Biochemist: The target is a RelE/StbE family mRNA interferase toxin from a type II toxin-antitoxin system of Pseudomonadota: MKTYELKFRETALKEWRQLDSTVRKQFLKKLEERVVTPHVASARLSGMADCYKIKLVASGYRLVYQVVDGELVVLVIAIGKREADEAYRKARTRLG

The starting binder is an antibody Fv: VH: QITLKESGPTLVKPTQTLTLTCTFSGFDDLIAVASFSWIRQPPGKALEWLASIYYGDKKVYNPSLKSRLTVTKDTSKNQVVLTMTNMDPVDTATYYCARIVRNAFKYWGQGTLVTVSS VL: DIQMTQSPSSLSTSVGDRVTITCRASQDISNDLAWYQQKPGKAPKLLIYDASKLLSGVASRFSGSGSGTDFTFTISSLQPEDVATYFCQQYKNLSFTFGQGTKLEIK

Predicted starting complex, target first:
Amino acid sequence: MKTYELKFRETALKEWRQLDSTVRKQFLKKLEERVVTPHVASARLSGMADCYKIKLVASGYRLVYQVVDGELVVLVIAIGKREADEAYRKARTRLG
Amino acid sequence: QITLKESGPTLVKPTQTLTLTCTFSGFDDLIAVASFSWIRQPPGKALEWLASIYYGDKKVYNPSLKSRLTVTKDTSKNQVVLTMTNMDPVDTATYYCARIVRNAFKYWGQGTLVTVSS
Amino acid sequence: DIQMTQSPSSLSTSVGDRVTITCRASQDISNDLAWYQQKPGKAPKLLIYDASKLLSGVASRFSGSGSGTDFTFTISSLQPEDVATYFCQQYKNLSFTFGQGTKLEIK
Repeated sequence: MKTYELKFRETALKEWRQLDSTVRKQFLKKLEERVVTPHVASARLSGMADCYKIKLVASGYRLVYQVVDGELVVLVIAIGKREADEAYRKARTRLG
Repeated sequence: QITLKESGPTLVKPTQTLTLTCTFSGFDDLIAVASFSWIRQPPGKALEWLASIYYGDKKVYNPSLKSRLTVTKDTSKNQVVLTMTNMDPVDTATYYCARIVRNAFKYWGQGTLVTVSS
Repeated sequence: DIQMTQSPSSLSTSVGDRVTITCRASQDISNDLAWYQQKPGKAPKLLIYDASKLLSGVASRFSGSGSGTDFTFTISSLQPEDVATYFCQQYKNLSFTFGQGTKLEIK
């Protein structure tokens, strides 16, 4: 099974560590799938090159990652609550 | 950055068991999703893949050496361990640990030369 | 096992020359092939994956091409720091195998 390397931006790692363990486990399960197949057309974000979302419907969390094919990396950019598109706004700012 | 370092004996006698440890550090990702291989290179010769251990604890061995090899991972110590039984002078080689990314080897240790002689 | 046959076994050429190295697989491996550079006393360095894709930080003079069974690695203009041994690796299956290597030297 071919898998990309999972990495976090420093700011996203801080957000990851602040999550409840249940939410972290849910994201980790999704990320394990995405490191195998990181380019998911239905999850692609417009306006941010090679960026994709993961949604946790029950908890209301969003995660944005970028696929960096030149480094074989799935890079977590931002994590946030659904309200005010928090994760998407953070990702746009961090990608700059 | 990510570093890998092999440690263990540099000289073993024929029939002895070799145990090598790979210690890794500098991860941004969760250790649970990291996968590793052991690869050797006899002096002046081609690389030979020995074993892989994947993040889900799946283990794959070189079929020609499978009966002699065991690979384990201890995530609490950031270590991957290779055991190779019944060593012979033809097993003299530099032994590398490497991190698997998309089935290529993106990160390598410096290697350790293991000489097998009486 | 999938056998990887690499040629030439050694090559001596001049700075600025174009260098071509080939690998042939004993069966179809699609584009599941990587190229490595190894300097004496050092571990291999991954340059190219999926036959033709350069890792970030690898000089643009390096390239790869091919699919199926026949693969080519090219240095467009040889530099002094490119003196090394170059290997291919197949990963069509999990029993990874390597080419025998090509030792590249400067005249």

Where do they meet?

Structural biologist: Binder residues carry HC or LC for heavy or light chain, each numbered sequentially. CDR-H3 lies against target Lys2 through Glu5 and the strand residue Leu72. CDR-H1 reaches target Leu6 and the helical residues Trp16 and Leu28, while the LC meets target Lys2 and the loop around Asp69. Every structure and binding effect we discuss is computed, not measured.

Biochemist: In the first trial, does the variant with HC D28I and HC Y107R lose affinity?

Structural biologist: No, predicted affinity is preserved. HC Tyr107 rests on target Glu5 and hydrogen-bonds to it. Arginine makes a salt bridge instead but approaches target Lys7, so attraction and repulsion may cancel. In CDR-H1, HC Ile28 loses the aspartate's faint contact with target Phe8. The start remains the incumbent, our best design so far.

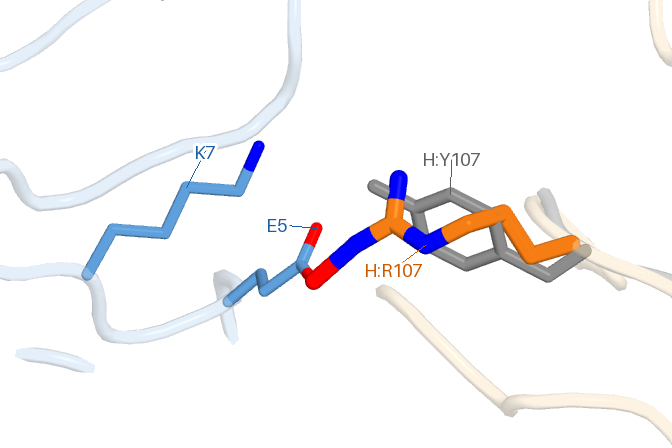
HC Y107R beside target Glu5 and Lys7, with the old side chain gray, the new one orange and target residues blue. In every panel, a dashed line is a polar contact in that particular model; the description keeps to bonds found in a majority of the models.

Biochemist: Could HC R99K give the binder a tighter hold?

Structural biologist: No, the modelled hold stays similar. Either side chain at this CDR-H3 position lies against target Glu5 and forms a salt bridge with it, so the two cations seem interchangeable. The replacement is not kept.

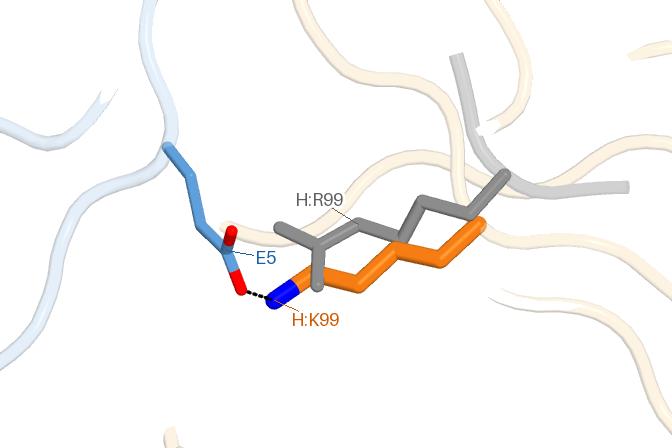
HC R99K beside target Glu5.

Biochemist: Does LC Y49W give the target a stronger partner than the incumbent?

Structural biologist: No, an equivalent one is predicted. This framework tyrosine contacts target Leu72 and hydrogen-bonds to the backbone of target Asp69. Tryptophan keeps only the packing, which suggests the bond is dispensable. The incumbent stands.

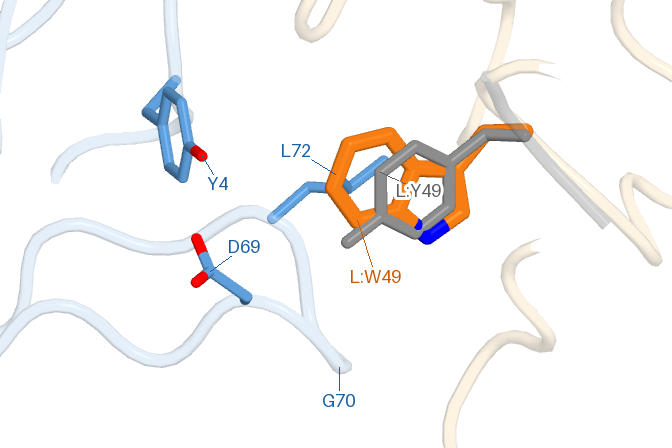
LC Y49W with target Tyr4, Asp69, Gly70 and Leu72.

Biochemist: Tell me whether HC Y107R with LC L54F leaves binding better or worse.

Structural biologist: Neither; computed binding looks about equal. HC Arg107 again pairs with target Glu5 near the like charge of target Lys7. In CDR-L2, LC Phe54 grazes target Gly70 where leucine has no lasting contact, and LC Leu55 settles against target Glu71. Neither replacement is carried forward.

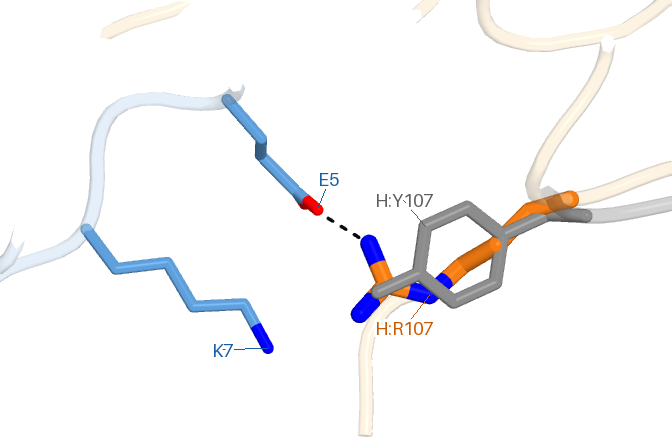
HC Y107R with target Glu5 and Lys7.

Biochemist: What is the expected affinity change for LC L94V?

Structural biologist: None to speak of. This CDR-L3 leucine only brushes target Met1, and the shorter valine loses that touch, probably a small sacrifice. A salt bridge also appears between HC Asp29 and target Arg17, but the incumbent stays.

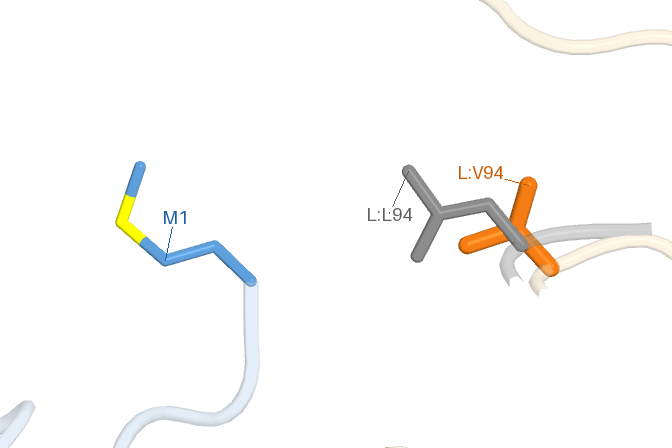
LC L94V near target Met1.

Biochemist: Is binding lower or higher after HC R102W?

Structural biologist: Far higher, by prediction. This CDR-H3 arginine lies against target Lys2, Tyr4 and Leu72, putting its positive charge near the lysine's. Tryptophan keeps those contacts and the main-chain hydrogen bond to target Thr3, and also packs against that threonine. Relieving repulsion while offering a broad aromatic face probably explains the gain, which comes even though HC Arg99 loses its salt bridge to target Glu5. This becomes the incumbent.

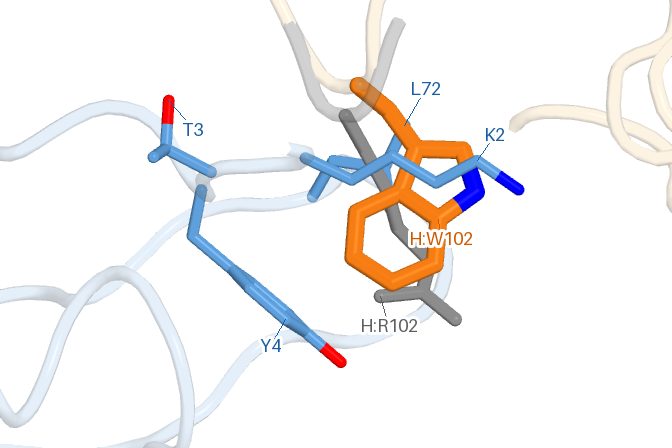
HC R102W among target Lys2, Thr3, Tyr4 and Leu72.

Biochemist: Does the variant with HC G56K and HC R99F lose affinity?

Structural biologist: No, it gains predicted affinity. HC Arg99 by now only skims target Glu5 and Leu6, whereas phenylalanine packs against the glutamate. In CDR-H2, HC Lys56 just reaches target Glu32, where glycine makes no stable contact. Better packing or complementary charge could be responsible; the trial cannot separate them. Both replacements are kept.

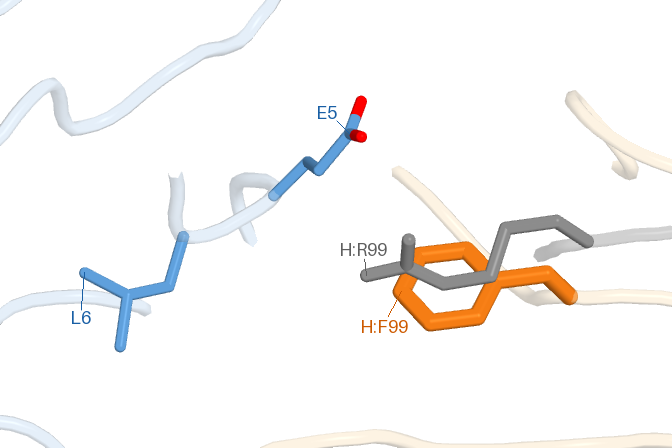
HC R99F beside target Glu5 and Leu6.

Biochemist: Could HC D29A with HC W102R tighten the hold?

Structural biologist: No, the modelled hold is looser. HC Arg102 keeps the tryptophan's partners but brings positive charge back beside target Lys2. HC Ala29 gives up the aspartate's salt bridge to target Arg24 and its contact with Leu28, meeting target Phe8 instead, while HC Ala32 takes over at that leucine. Either replacement could contribute, though the earlier result at HC position 102 implicates arginine. Both are dropped.

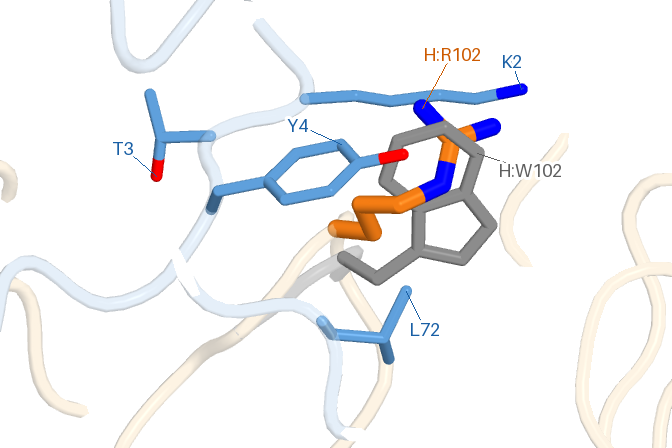
HC W102R among target Lys2, Thr3, Tyr4 and Leu72.

Biochemist: Would HC Y55R with HC W102K make a stronger partner?

Structural biologist: No, a far weaker one is predicted. HC Tyr55, in CDR-H2, rests against target Met1, Thr3, Glu32 and Val36; arginine merely grazes the last three. HC Lys102 retains the tryptophan's partners and backbone bond, but puts a flexible cation in place of a broad ring. Both changes plausibly hurt, and a new contact between LC Leu55 and target Leu72 does not compensate. The incumbent stands.

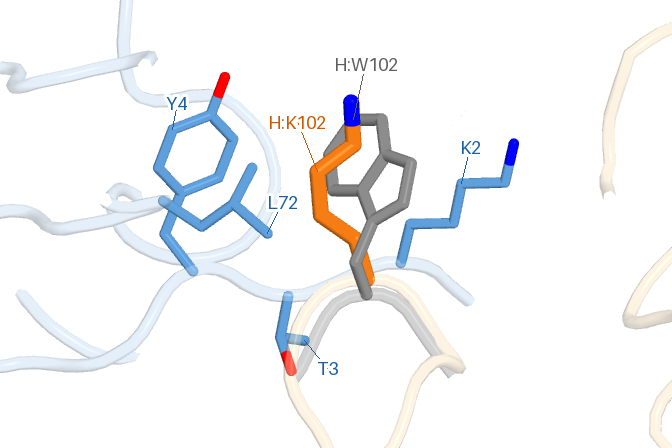
HC W102K among target Lys2, Thr3, Tyr4 and Leu72.

Biochemist: Tell me whether HC V33L binds better or worse than the incumbent.

Structural biologist: Neither; predicted binding is about equal. This CDR-H1 valine contacts target Leu6 and Glu32, and the longer leucine adds the target's helical Leu28 and Leu31. However, HC Asp29 loses its salt bridge to target Arg24, perhaps offsetting the extra packing. The incumbent is unchanged.

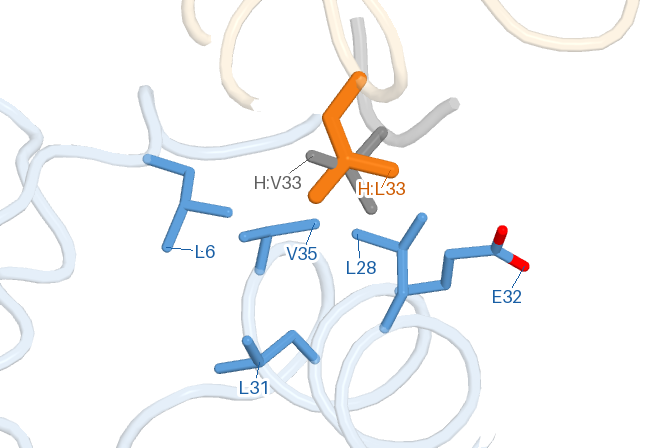
HC V33L with target Leu6, Leu28, Leu31, Glu32 and Val35.

Biochemist: What affinity change is expected for HC L30G?

Structural biologist: Essentially none. HC Leu30 sits against target Phe8, while glycine only brushes that ring and target Leu6. Its CDR-H1 neighbours may compensate: HC Asp28, Asp29 and Ala32 gain contacts with target Leu13, Trp16 and Leu28, respectively, although the bridge to target Arg24 goes. The incumbent stays.

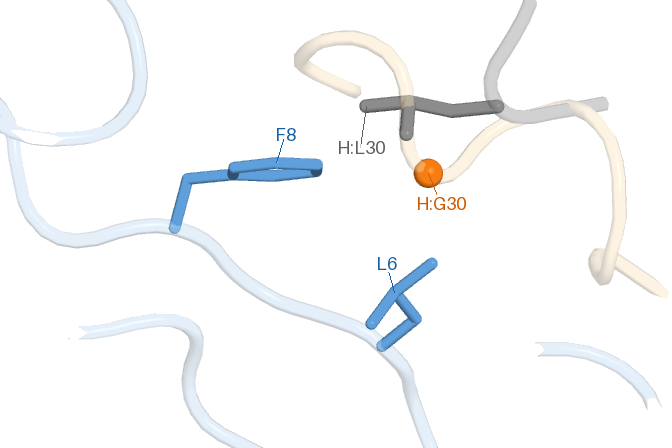
HC L30G beside target Leu6 and Phe8.

Biochemist: Is binding lower or higher after HC Y54F with HC Y107W?

Structural biologist: Neither; it is computed to be essentially the same. HC Trp107 preserves the tyrosine's packing and hydrogen bond with target Glu5, and HC Phe54 loses only a glancing contact with target Met1. HC Phe27, HC Ala32 and LC Leu55 gain contacts without evident benefit. Neither replacement is kept.

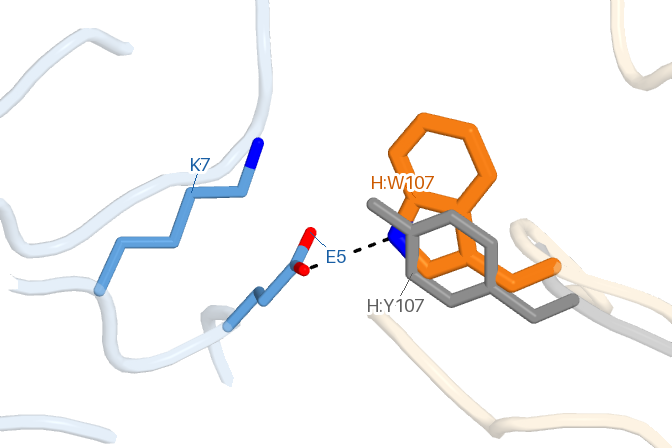
HC Y107W beside target Glu5 and Lys7.

Biochemist: Does the variant with HC F99A and HC N103T lose affinity?

Structural biologist: Yes, the predicted loss is large. In the incumbent, HC Phe99 leans on target Glu5, and HC Asn103 lightly touches target Met1 and Lys2. The variant cannot be placed reliably on the target, so its contacts offer no explanation. Losing the ring or adding a beta-branched residue might disturb CDR-H3, but that is conjecture. Both are discarded.

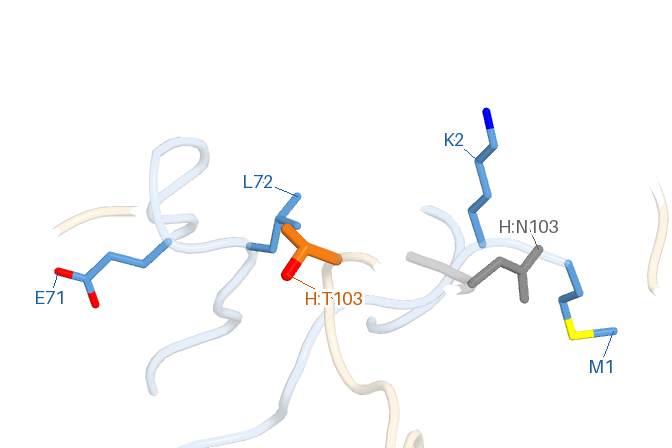
HC N103T, with the variant laid onto the incumbent's pose, near target Met1, Lys2, Glu71 and Leu72.

Biochemist: Could HC L30G and HC V33L together give a tighter hold?

Structural biologist: Yes, a tighter hold is predicted. HC Leu33 keeps the valine's contacts and adds target Leu28 and Val35. HC Gly30 largely releases target Phe8, while HC Asp28 now lies against target Lys7 and Phe8 and hydrogen-bonds to the latter's backbone. The bridge to target Arg24 is again lost. Since neither replacement helps alone, glycine may free the loop to seat the larger leucine. The pair joins the incumbent.

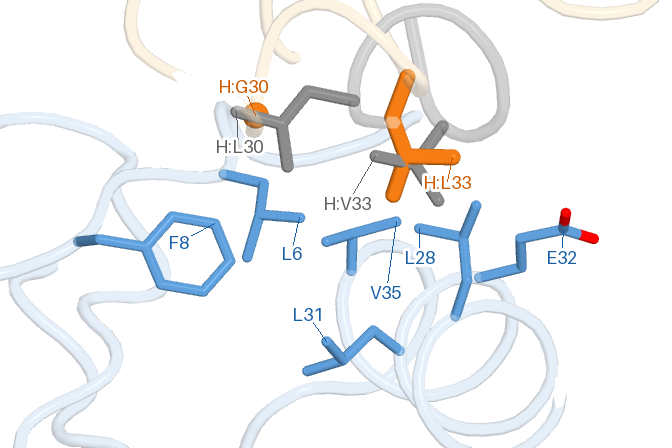
HC V33L and HC L30G with target Leu6, Phe8, Leu28, Leu31, Glu32 and Val35.

Biochemist: Does HC K106R give the target a stronger partner?

Structural biologist: No, an equivalent one in the predictions. HC Lys106, in CDR-H3, forms a salt bridge with target Glu5 and a hydrogen bond to the backbone of target Glu71. Arginine exchanges both for a salt bridge with that second glutamate, apparently an even trade. Lysine stays.

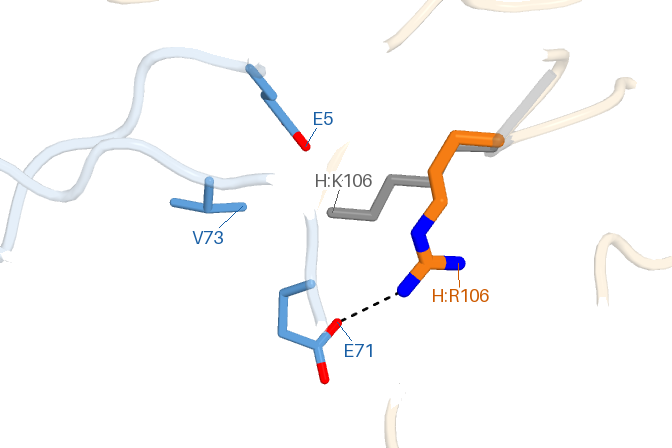
HC K106R with target Glu5, Glu71 and Val73.

Biochemist: Which design is best overall?

Structural biologist: The one carrying HC L30G, V33L, G56K, R99F and R102W. It has a confidently modelled interface and is predicted to bind far better than the start: VH: QITLKESGPTLVKPTQTLTLTCTFSGFDDGIALASFSWIRQPPGKALEWLASIYYKDKKVYNPSLKSRLTVTKDTSKNQVVLTMTNMDPVDTATYYCAFIVWNAFKYWGQGTLVTVSS VL: DIQMTQSPSSLSTSVGDRVTITCRASQDISNDLAWYQQKPGKAPKLLIYDASKLLSGVASRFSGSGSGTDFTFTISSLQPEDVATYFCQQYKNLSFTFGQGTKLEIK

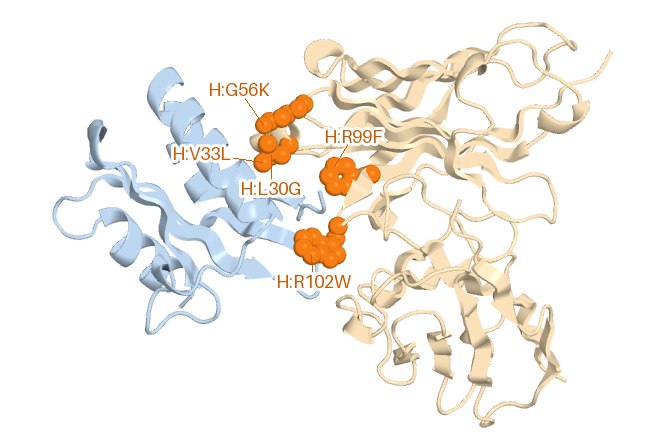
The whole final complex, with the target pale blue, the binder pale orange and side chains that differ from the start as orange spheres.

Biochemist: What does this target want from a binder?

Structural biologist: Most clearly, the predictions favor a large neutral aromatic at HC position 102, against target Lys2, Tyr4 and Leu72. They also favor two pairs: HC Phe99 on target Glu5 together with HC Lys56, which ends up salt-bridged to target Glu32; and flexible HC Gly30 with hydrophobic HC Leu33, which reaches target Leu6, Leu28 and Val35. Around these, HC Val101 supplies nonpolar packing and LC Asp32 pairs with target Lys2, though neither is varied.

HC positions 106 and 107 and LC position 49 tolerate the replacements tried, and a new salt bridge does not guarantee better predicted binding. The predictions argue against positive charge at HC position 102 and, less certainly because the replacements come in pairs, against removing the rings of HC Tyr55 and HC Phe99 or putting threonine at HC position 103.